# Replacements at the interface of an antibody Fv with a Butyrivibrio regulator

The target was an XRE-family HTH domain DNA-binding transcriptional regulator from an unclassified Butyrivibrio.

Target sequence: MVNIGERLKGARNKANMHQADAAKAMGMSRPTLSAIEAGKRQVKADEVIKFADLYGVEFQELMIDRSNDKSIVESERANRLMVYYTEFVKLSDNNQQKVIDFIKELNKRGGKS

Starting Fv, numbered sequentially along each chain: VH: QVQLQESGPGLVKPSETLSLTCTVSGSSISSYYWHWVRQPPGKGLEGLGVILRGDYVFYNSALMSRVTISKDNSKSQVSLKMSSLTAADTAVYYCARSILSRLLVVWGQGTTVTVSS VL: DIQMTQSPSSLSASLGDRVTISCSASQGINNYVNWYQQKPDGTVKLLIYYAKNLDSGVPSRFSGSGSGTDYTLTISSLQPEDIATYYCQQGYSRVPTFGGGTKLEIK

The two are predicted to dock like this:
């Protein structure tokens, strides 16, 4: 089973990007990207979106296996995440915090309903 | 509220270098990506390139030999330089803020550049 | 490069009409299509991103649809302020490209 770090490295190579350039474009150190690709550092959700954007690949290509029907459900989830990311980063810092607080409140309720 | 304002010379001569500045207010520039887009008279929109974090730039391949995009975080400015101007470079030039490298969320007002002898 | 073929190039319609603008990509672009409105004064605004999601503050009479290579912008009931030129744009490849534009006028 290929982990996300290996998929990220594959996508970078397909994009013909050196690791140092990709790290620069992501705003991280080259050692940090190397650790991500080796599976030694956990990849954050917003980072996966930014990697997909940078390498010019579909978000689903990094996250899911396209060979079965489960990929359709995961593609819909990935689409919702892209929409969420787009809308969230447009907010002011204050309103971003309000959204975070609201999500936390829903998580307290959603676990019981 | 973020606001983008392009500025530069309105008239330049062929073979000279165009220098445009996009001044950004209401937002830091280091956390976002910045496009330059132009529109020749009576024609459509043409992307020139996008500057990402770490000053990494994707250029329009048709123009990349003549175009340089840079930014200065301390001045909240994004810059476009285009060398070897011809009349075909006459256009309205826009800067735009993007969240991902391909979604242009906020556009500047545009500045008209005429390349003429 | 991915070509975006937009049709029609110009359109004249009456107030209250349903208006449809089409955009076709030279390859599948998996909903990575954005729509922009350029007012006559040159002001450009994002309308729709990722094929069907309205940007904040865009009136609900605007909608986007499509899949694969073929995408559509619809105005359900044309208003006077909708006089503009509309552009689709693919966000699938590293360098985005725009359609040729659709100039919308009201009879």

All structures and effects on binding were computed rather than measured.

## CDR-L2 and the heavy-chain loops

The first mutant combined heavy-chain R102P with light-chain Y49V. The arginine had formed a salt bridge with target Asp53, and the tyrosine had rested on target Val83, Thr86 and Glu87. Predicted binding was reduced, so the starting design remained the template, the best design so far. No reliable binding pose emerged, and either loss could have been responsible.

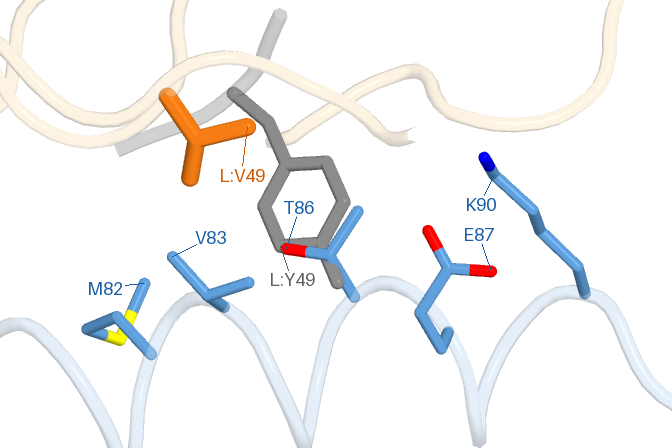
Light-chain Y49V is shown with the old side chain gray, the new one orange, and target residues including Val83, Thr86 and Glu87 blue. Only one of the repeated predictions is pictured each time, with dashes for its possible hydrogen bonds; the text goes by what most predictions agree on, which may be fewer bonds.

Heavy-chain L52E was tested with light-chain D55H and S56T. The leucine and serine had only grazed the target, whereas the aspartate had paired with target Lys90. This mutant came out far behind in the prediction and could not be placed with confidence. Removing the charge partner of target Lys90 was one plausible cause.

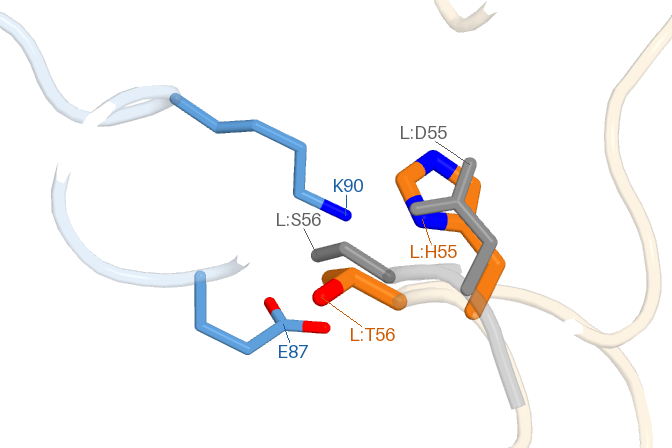
Light-chain D55H and S56T are overlaid on the template's pose beside target Glu87 and Lys90.

Heavy-chain Y33K and light-chain Y49R replaced two tyrosines, one skimming target Asp53 and the other hydrogen-bonded to target Glu87. Predicted binding was essentially unchanged, and the template was retained. In a shifted pose, the lysine bonded to the backbone of target Asp53 and the arginine paired with target Glu58, perhaps offsetting the lost aromatic packing.

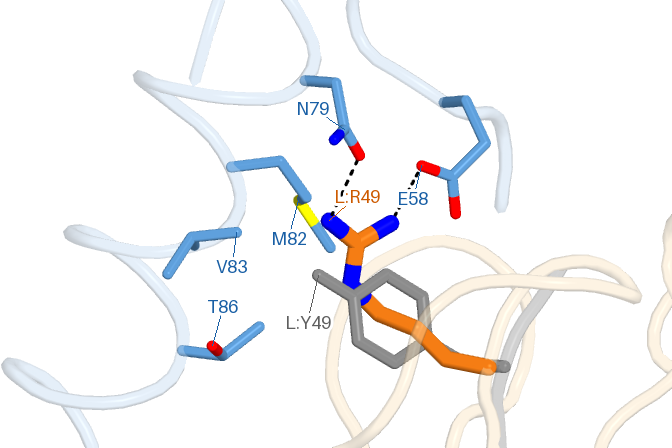
Light-chain Y49R appears near target Glu58, Asn79 and Met82, with the template overlaid on the new pose.

## Around target Asp53 and Glu58

Heavy-chain S101I accompanied light-chain Y32H and D55E. The serine had hydrogen-bonded to target Asp53, the tyrosine had brushed target Glu58, and the aspartate had paired with target Lys90. Predicted binding improved, and this mutant became the template. The Fv moved, laying the isoleucine against target Gly56, Val57 and Glu58, while the histidine bonded to target Glu61 and the glutamate preserved the salt bridge. The added packing may have helped, although no replacement was isolated.

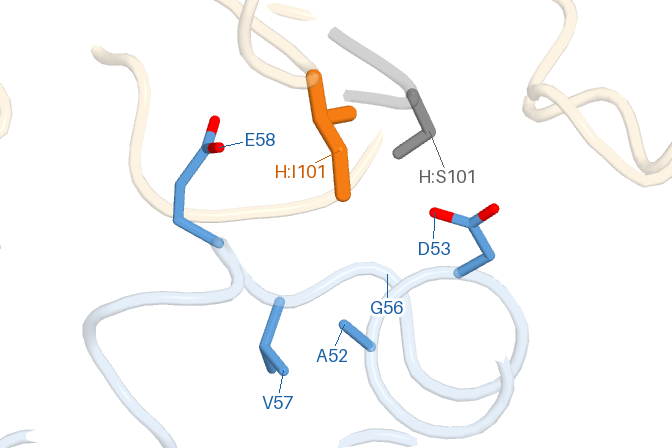
Heavy-chain S101I is shown with target Asp53, Gly56, Val57 and Glu58.

Heavy-chain Y33S, I99L and I101L altered residues that had touched, respectively, target Asp53, target Val89 and Lys90, and target Gly56 through Glu58. The set was predicted to destabilize the complex. The serine found no steady partner, and the leucines lost the packing on target Lys90 and the Gly56 stretch as the pose changed. Side-chain shape may have mattered, since leucine and isoleucine differ only in branching.

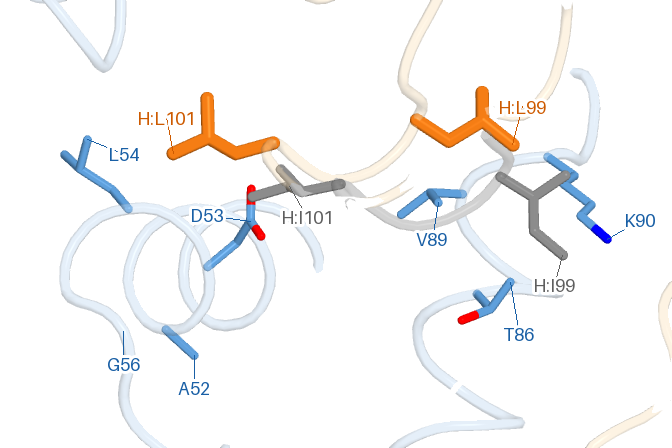
Heavy-chain I101L and I99L are shown with target Asp53, Gly56, Val89 and Lys90.

Heavy-chain Y56A and light-chain H32L replaced a tyrosine lying against target Leu54 and a histidine engaging target Glu58 and Glu61. The pair was expected to reduce affinity. Alanine made no lasting contact, probably for lack of reach, and leucine, whose side chain cannot hydrogen-bond to glutamate, merely brushed target Met82.

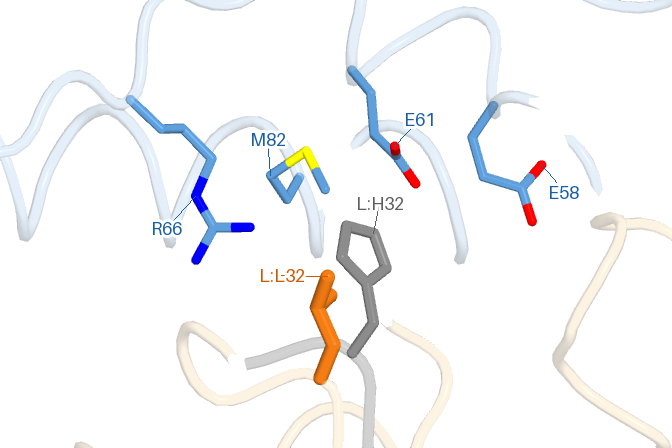
Light-chain H32L is shown among target Glu58, Glu61, Arg66 and Met82.

Heavy-chain R53K and light-chain G91K replaced an arginine salt-bridged to target Asp53 and a glycine at the edge of target Glu58. The mutant came out ahead in the prediction and was carried forward. Heavy-chain Lys53 settled against target Met26 and Gly27 despite the like charge of target Lys50, and heavy-chain Tyr56 gained target Met17, Asp21 and Lys24. Light-chain Lys91 had no steady contact, so the benefit may have come from the repositioning of the Fv.

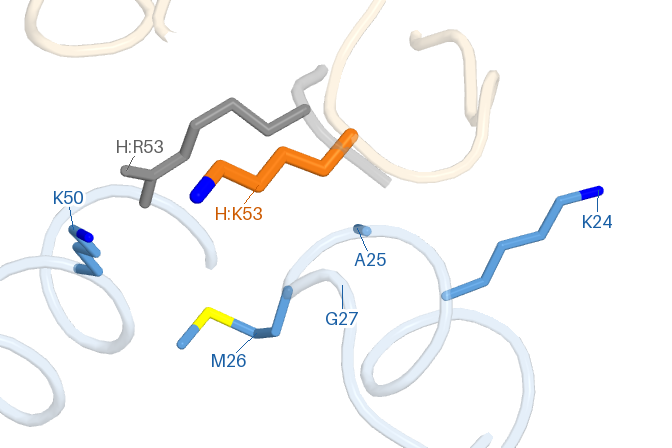
Heavy-chain R53K appears near target Met26, Gly27 and Lys50, with the template overlaid on the new pose.

## CDR-H3, CDR-H2 and neighboring light-chain residues

Heavy-chain L100N was combined with light-chain Y50W and R94T. The leucine had contacted target Asp53 and Tyr85, the tyrosine target Met82 and Val83, and the arginine the backbone of target Ala15 and Asn16. Predicted binding was sharply reduced. Asparagine bonded to target Thr86, tryptophan retained only target Met82, and threonine disengaged. The new hydrogen bond apparently could not make up for the lost packing and the arginine's reach.

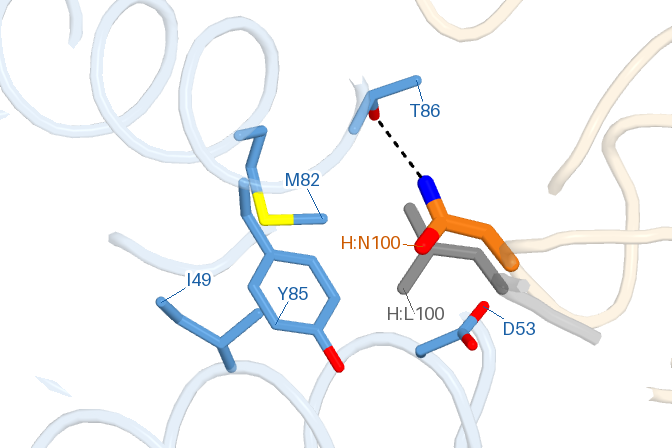
Heavy-chain L100N is shown with target Asp53, Tyr85 and Thr86.

Heavy-chain K53F and R102P replaced the lysine beside target Met26 and the arginine paired with target Asp53. They were predicted to destabilize the complex greatly. Phenylalanine lay against target Met26 and Lys50, but proline scarcely reached target Asp53, making the missing salt bridge and hydrogen bond likely contributors.

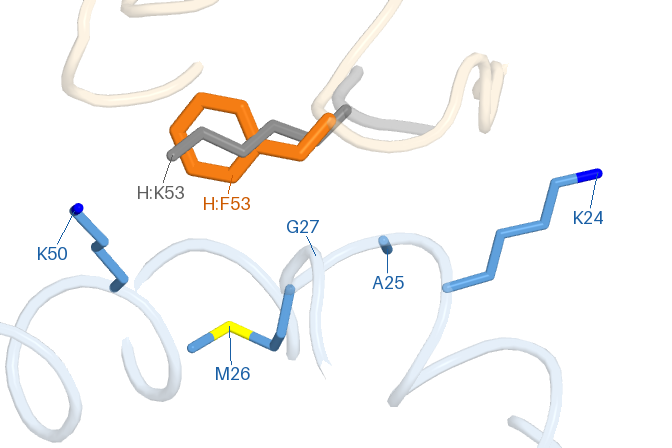
Heavy-chain K53F is shown with target Met26, Gly27 and Lys50.

Heavy-chain L52V and light-chain Y50F trimmed a leucine loosely touching target Ala25 and Leu54 and a tyrosine covering target Met82 and Val83. The prediction was about level, and the template stayed. Valine met target Ala25 and phenylalanine kept both of the tyrosine's partners, suggesting that this nonpolar patch did not need the hydroxyl.

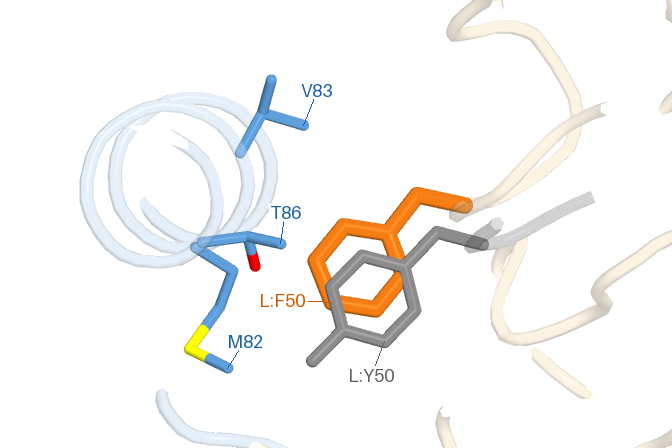
Light-chain Y50F is shown with target Met82, Val83 and Thr86.

Heavy-chain I99V and I101Y were joined by light-chain H32S. The first isoleucine had touched target Val89 and Lys90, the second target Asp53 and Leu54, and the histidine target Glu58. A large reduction in affinity was expected. Valine kept its contacts and serine still bonded to target Glu58, but tyrosine traded target Leu54 for Gly56. Its bulk may have driven the accompanying shift, which pulled heavy-chain Lys53 off target Met26.

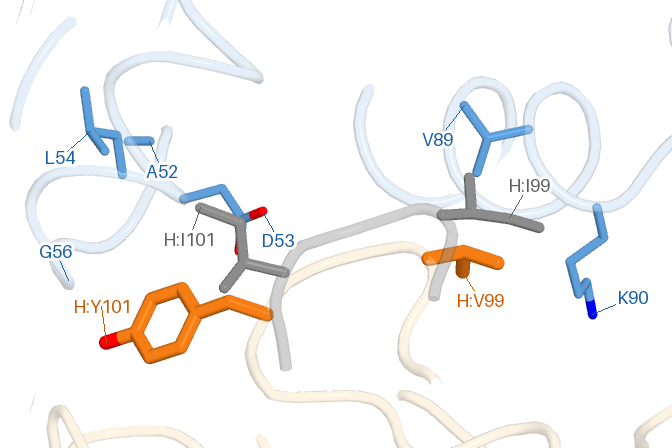
Heavy-chain I101Y and I99V are shown with target Asp53, Leu54, Gly56 and Val89.

Heavy-chain I101H and light-chain Y50V replaced the isoleucine on target Asp53 and Leu54 and the tyrosine on target Met82 and Val83. This mutant fell far behind in the prediction. Histidine kept the isoleucine's partners and added a hydrogen bond, whereas valine contacted target Asn79 instead. Uncovering the nonpolar patch was a likely cost, although burying a polar histidine could also have contributed.

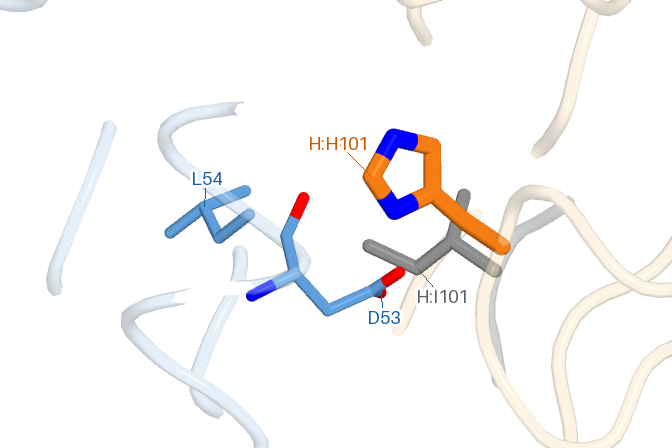
Heavy-chain I101H is shown with target Asp53 and Leu54.

Heavy-chain L52Y and Y56P changed the leucine grazing target Ala25 and the tyrosine spanning target Met17, Asp21, Lys24 and Ala25. Predicted binding was reduced. In a shifted pose, the new tyrosine took over target Met26 and Gly27 from heavy-chain Lys53. Proline only skimmed target Lys24, probably being too compact to cover that surface.

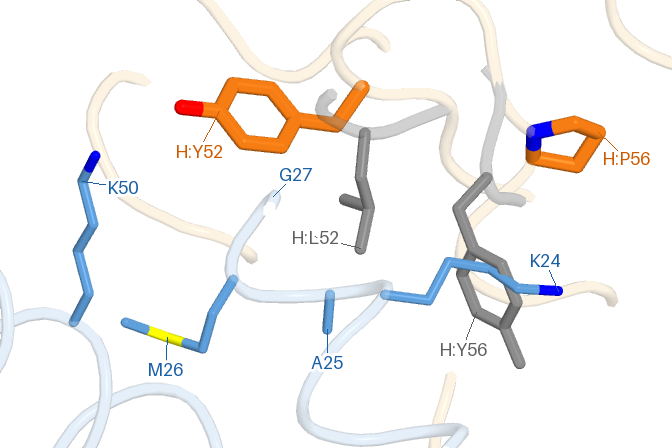
Heavy-chain L52Y and Y56P appear near target Lys24 through Gly27, with the template overlaid on the new pose.

Heavy-chain Y32N and L100I were tested with light-chain R94L. The tyrosine had lacked a steady partner, the leucine had touched target Asp53 and Tyr85, and the arginine had bonded to target Ala15 and Asn16. The complex was predicted to be much less stable. No dependable pose was available to explain this, although a leucine side chain could not have supplied the arginine's hydrogen bonds.

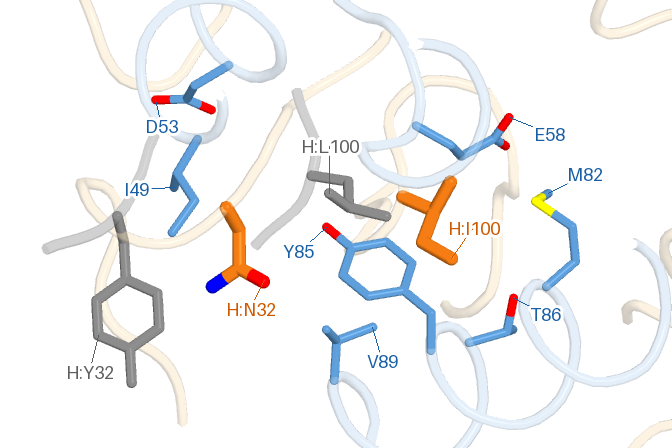
Heavy-chain L100I and Y32N are shown with target Asp53, Tyr85 and Val89.

## Aromatic contacts and flanking salt bridges

Heavy-chain Y32G and light-chain H32Y replaced that same unengaged tyrosine and the histidine bonded to target Glu58. Predicted binding was about the same, and neither replacement was kept. Glycine made no steady contact and the restored tyrosine only brushed target Glu58 and Met82, implying that the histidine's bond was dispensable in this template.

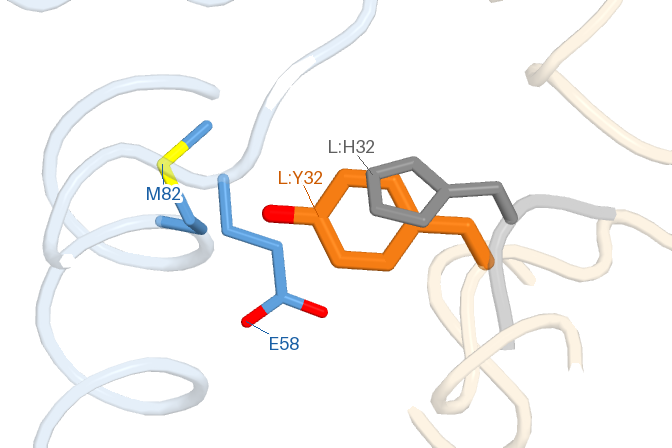
Light-chain H32Y is shown with target Glu58 and Met82.

Light-chain N53W and Y92F replaced an asparagine on target Val83 and a tyrosine that had touched target Gly56 and bonded to target Glu58. The pair was expected to enhance affinity and entered the template. Tryptophan stayed on target Val83, and phenylalanine lay along target Gly56, Val57 and Glu58. Broader nonpolar contact plausibly outweighed the lost hydrogen bonding to that glutamate.

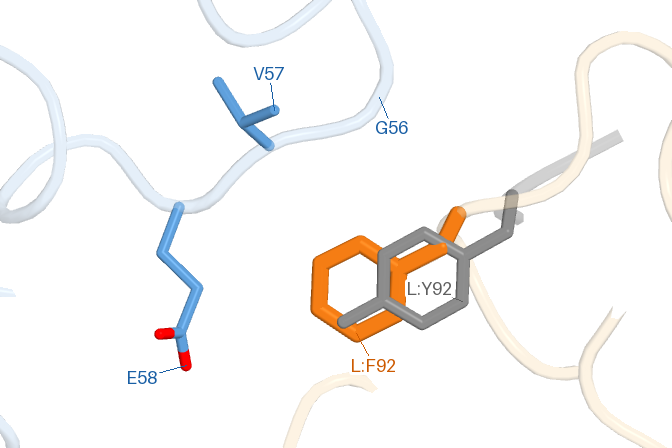
Light-chain Y92F is shown with target Gly56, Val57 and Glu58.

Heavy-chain F58Y and light-chain E55M altered the phenylalanine on target Met17 and Leu54 and the glutamate paired with target Lys90. Predicted binding dropped steeply. Tyrosine added a bond to the backbone of target Leu54, methionine lay against target Val83 and Thr86, and the pose moved, separating heavy-chain Leu100 from target Tyr85. As with light-chain D55H, the missing salt bridge was a possible cause.

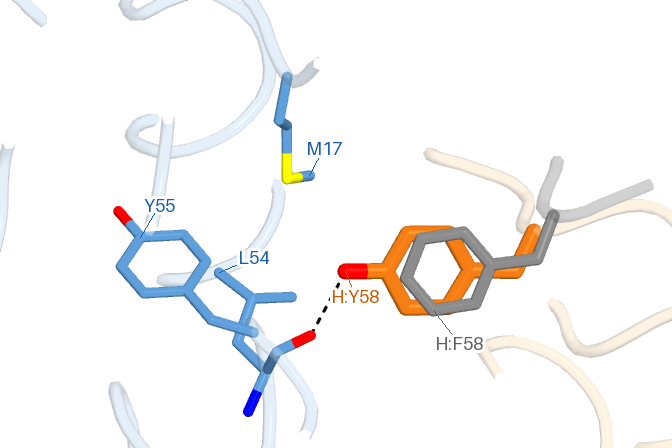
Heavy-chain F58Y is shown with target Met17, Leu54 and Tyr55.

Heavy-chain Y56W and R102H replaced the tyrosine across target Met17, Asp21, Lys24 and Ala25 and the arginine bonded to target Asp53 and Leu54. The mutant trailed far behind the template in the prediction. Tryptophan kept only target Met17 and Asp21. Histidine, shorter than arginine and mostly neutral, hardly touched target Asp53, so both replacements may have contributed.

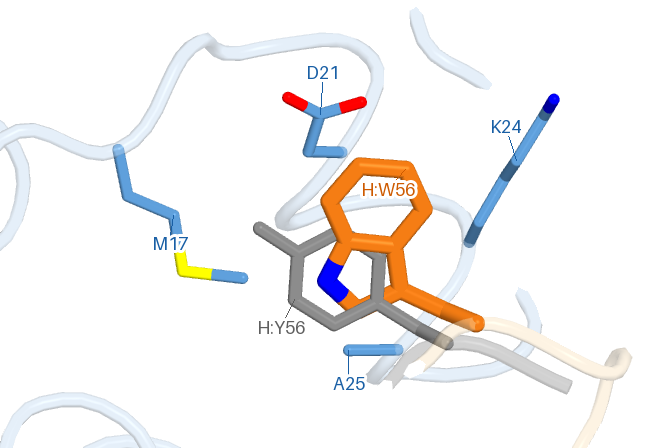
Heavy-chain Y56W is shown with target Met17, Asp21, Lys24 and Ala25.

## The whole interface

The best design carried heavy-chain R53K and S101I with light-chain Y32H, N53W, D55E, G91K and Y92F. Its predicted binding was greatly improved over the start, and its interface was modelled with confidence.

Final sequence: VH: QVQLQESGPGLVKPSETLSLTCTVSGSSISSYYWHWVRQPPGKGLEGLGVILKGDYVFYNSALMSRVTISKDNSKSQVSLKMSSLTAADTAVYYCARSILIRLLVVWGQGTTVTVSS VL: DIQMTQSPSSLSASLGDRVTISCSASQGINNHVNWYQQKPDGTVKLLIYYAKWLESGVPSRFSGSGSGTDYTLTISSLQPEDIATYYCQQKFSRVPTFGGGTKLEIK

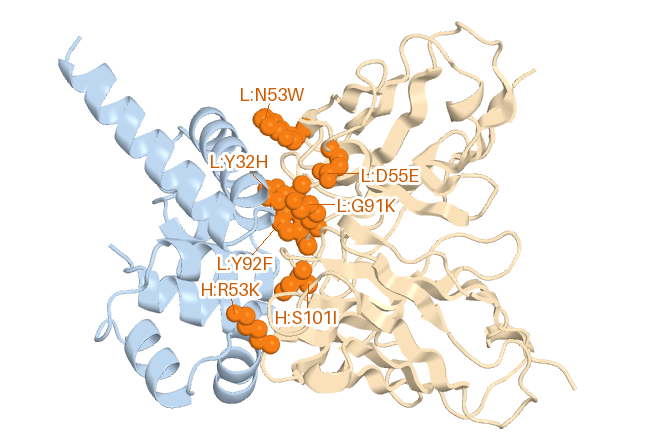
The final complex is shown with the target pale blue, the Fv pale orange, and side chains differing from the start as orange spheres.

The predictions favored nonpolar packing supported by salt bridges, although replacements were always combined and single-position preferences remained inferences. In the heavy chain, they favored Arg102 opposite target Asp53, with aliphatic Ile99, Leu100 and Ile101 against target Val89, Tyr85 and Leu54, respectively. The heavy-chain rings of Tyr56 and Phe58 covered the surface around target Met17.

In the light chain, they favored an acid at position 55 for target Lys90, aromatic rings at positions 50 and 53 over target Val83, Phe92 along target Gly56 through Glu58, and Arg94 reaching the backbone of target Ala15. Light-chain position 50 accepted tyrosine or phenylalanine, and position 32 histidine or tyrosine.

Predicted binding fell in every mutant that removed the acid at light-chain position 55 or replaced light-chain Arg94 or heavy-chain Tyr56, Ile99, Leu100, Ile101 or Arg102. The predictions therefore favored avoiding such changes, even those that looked conservative or offered a new hydrogen bond.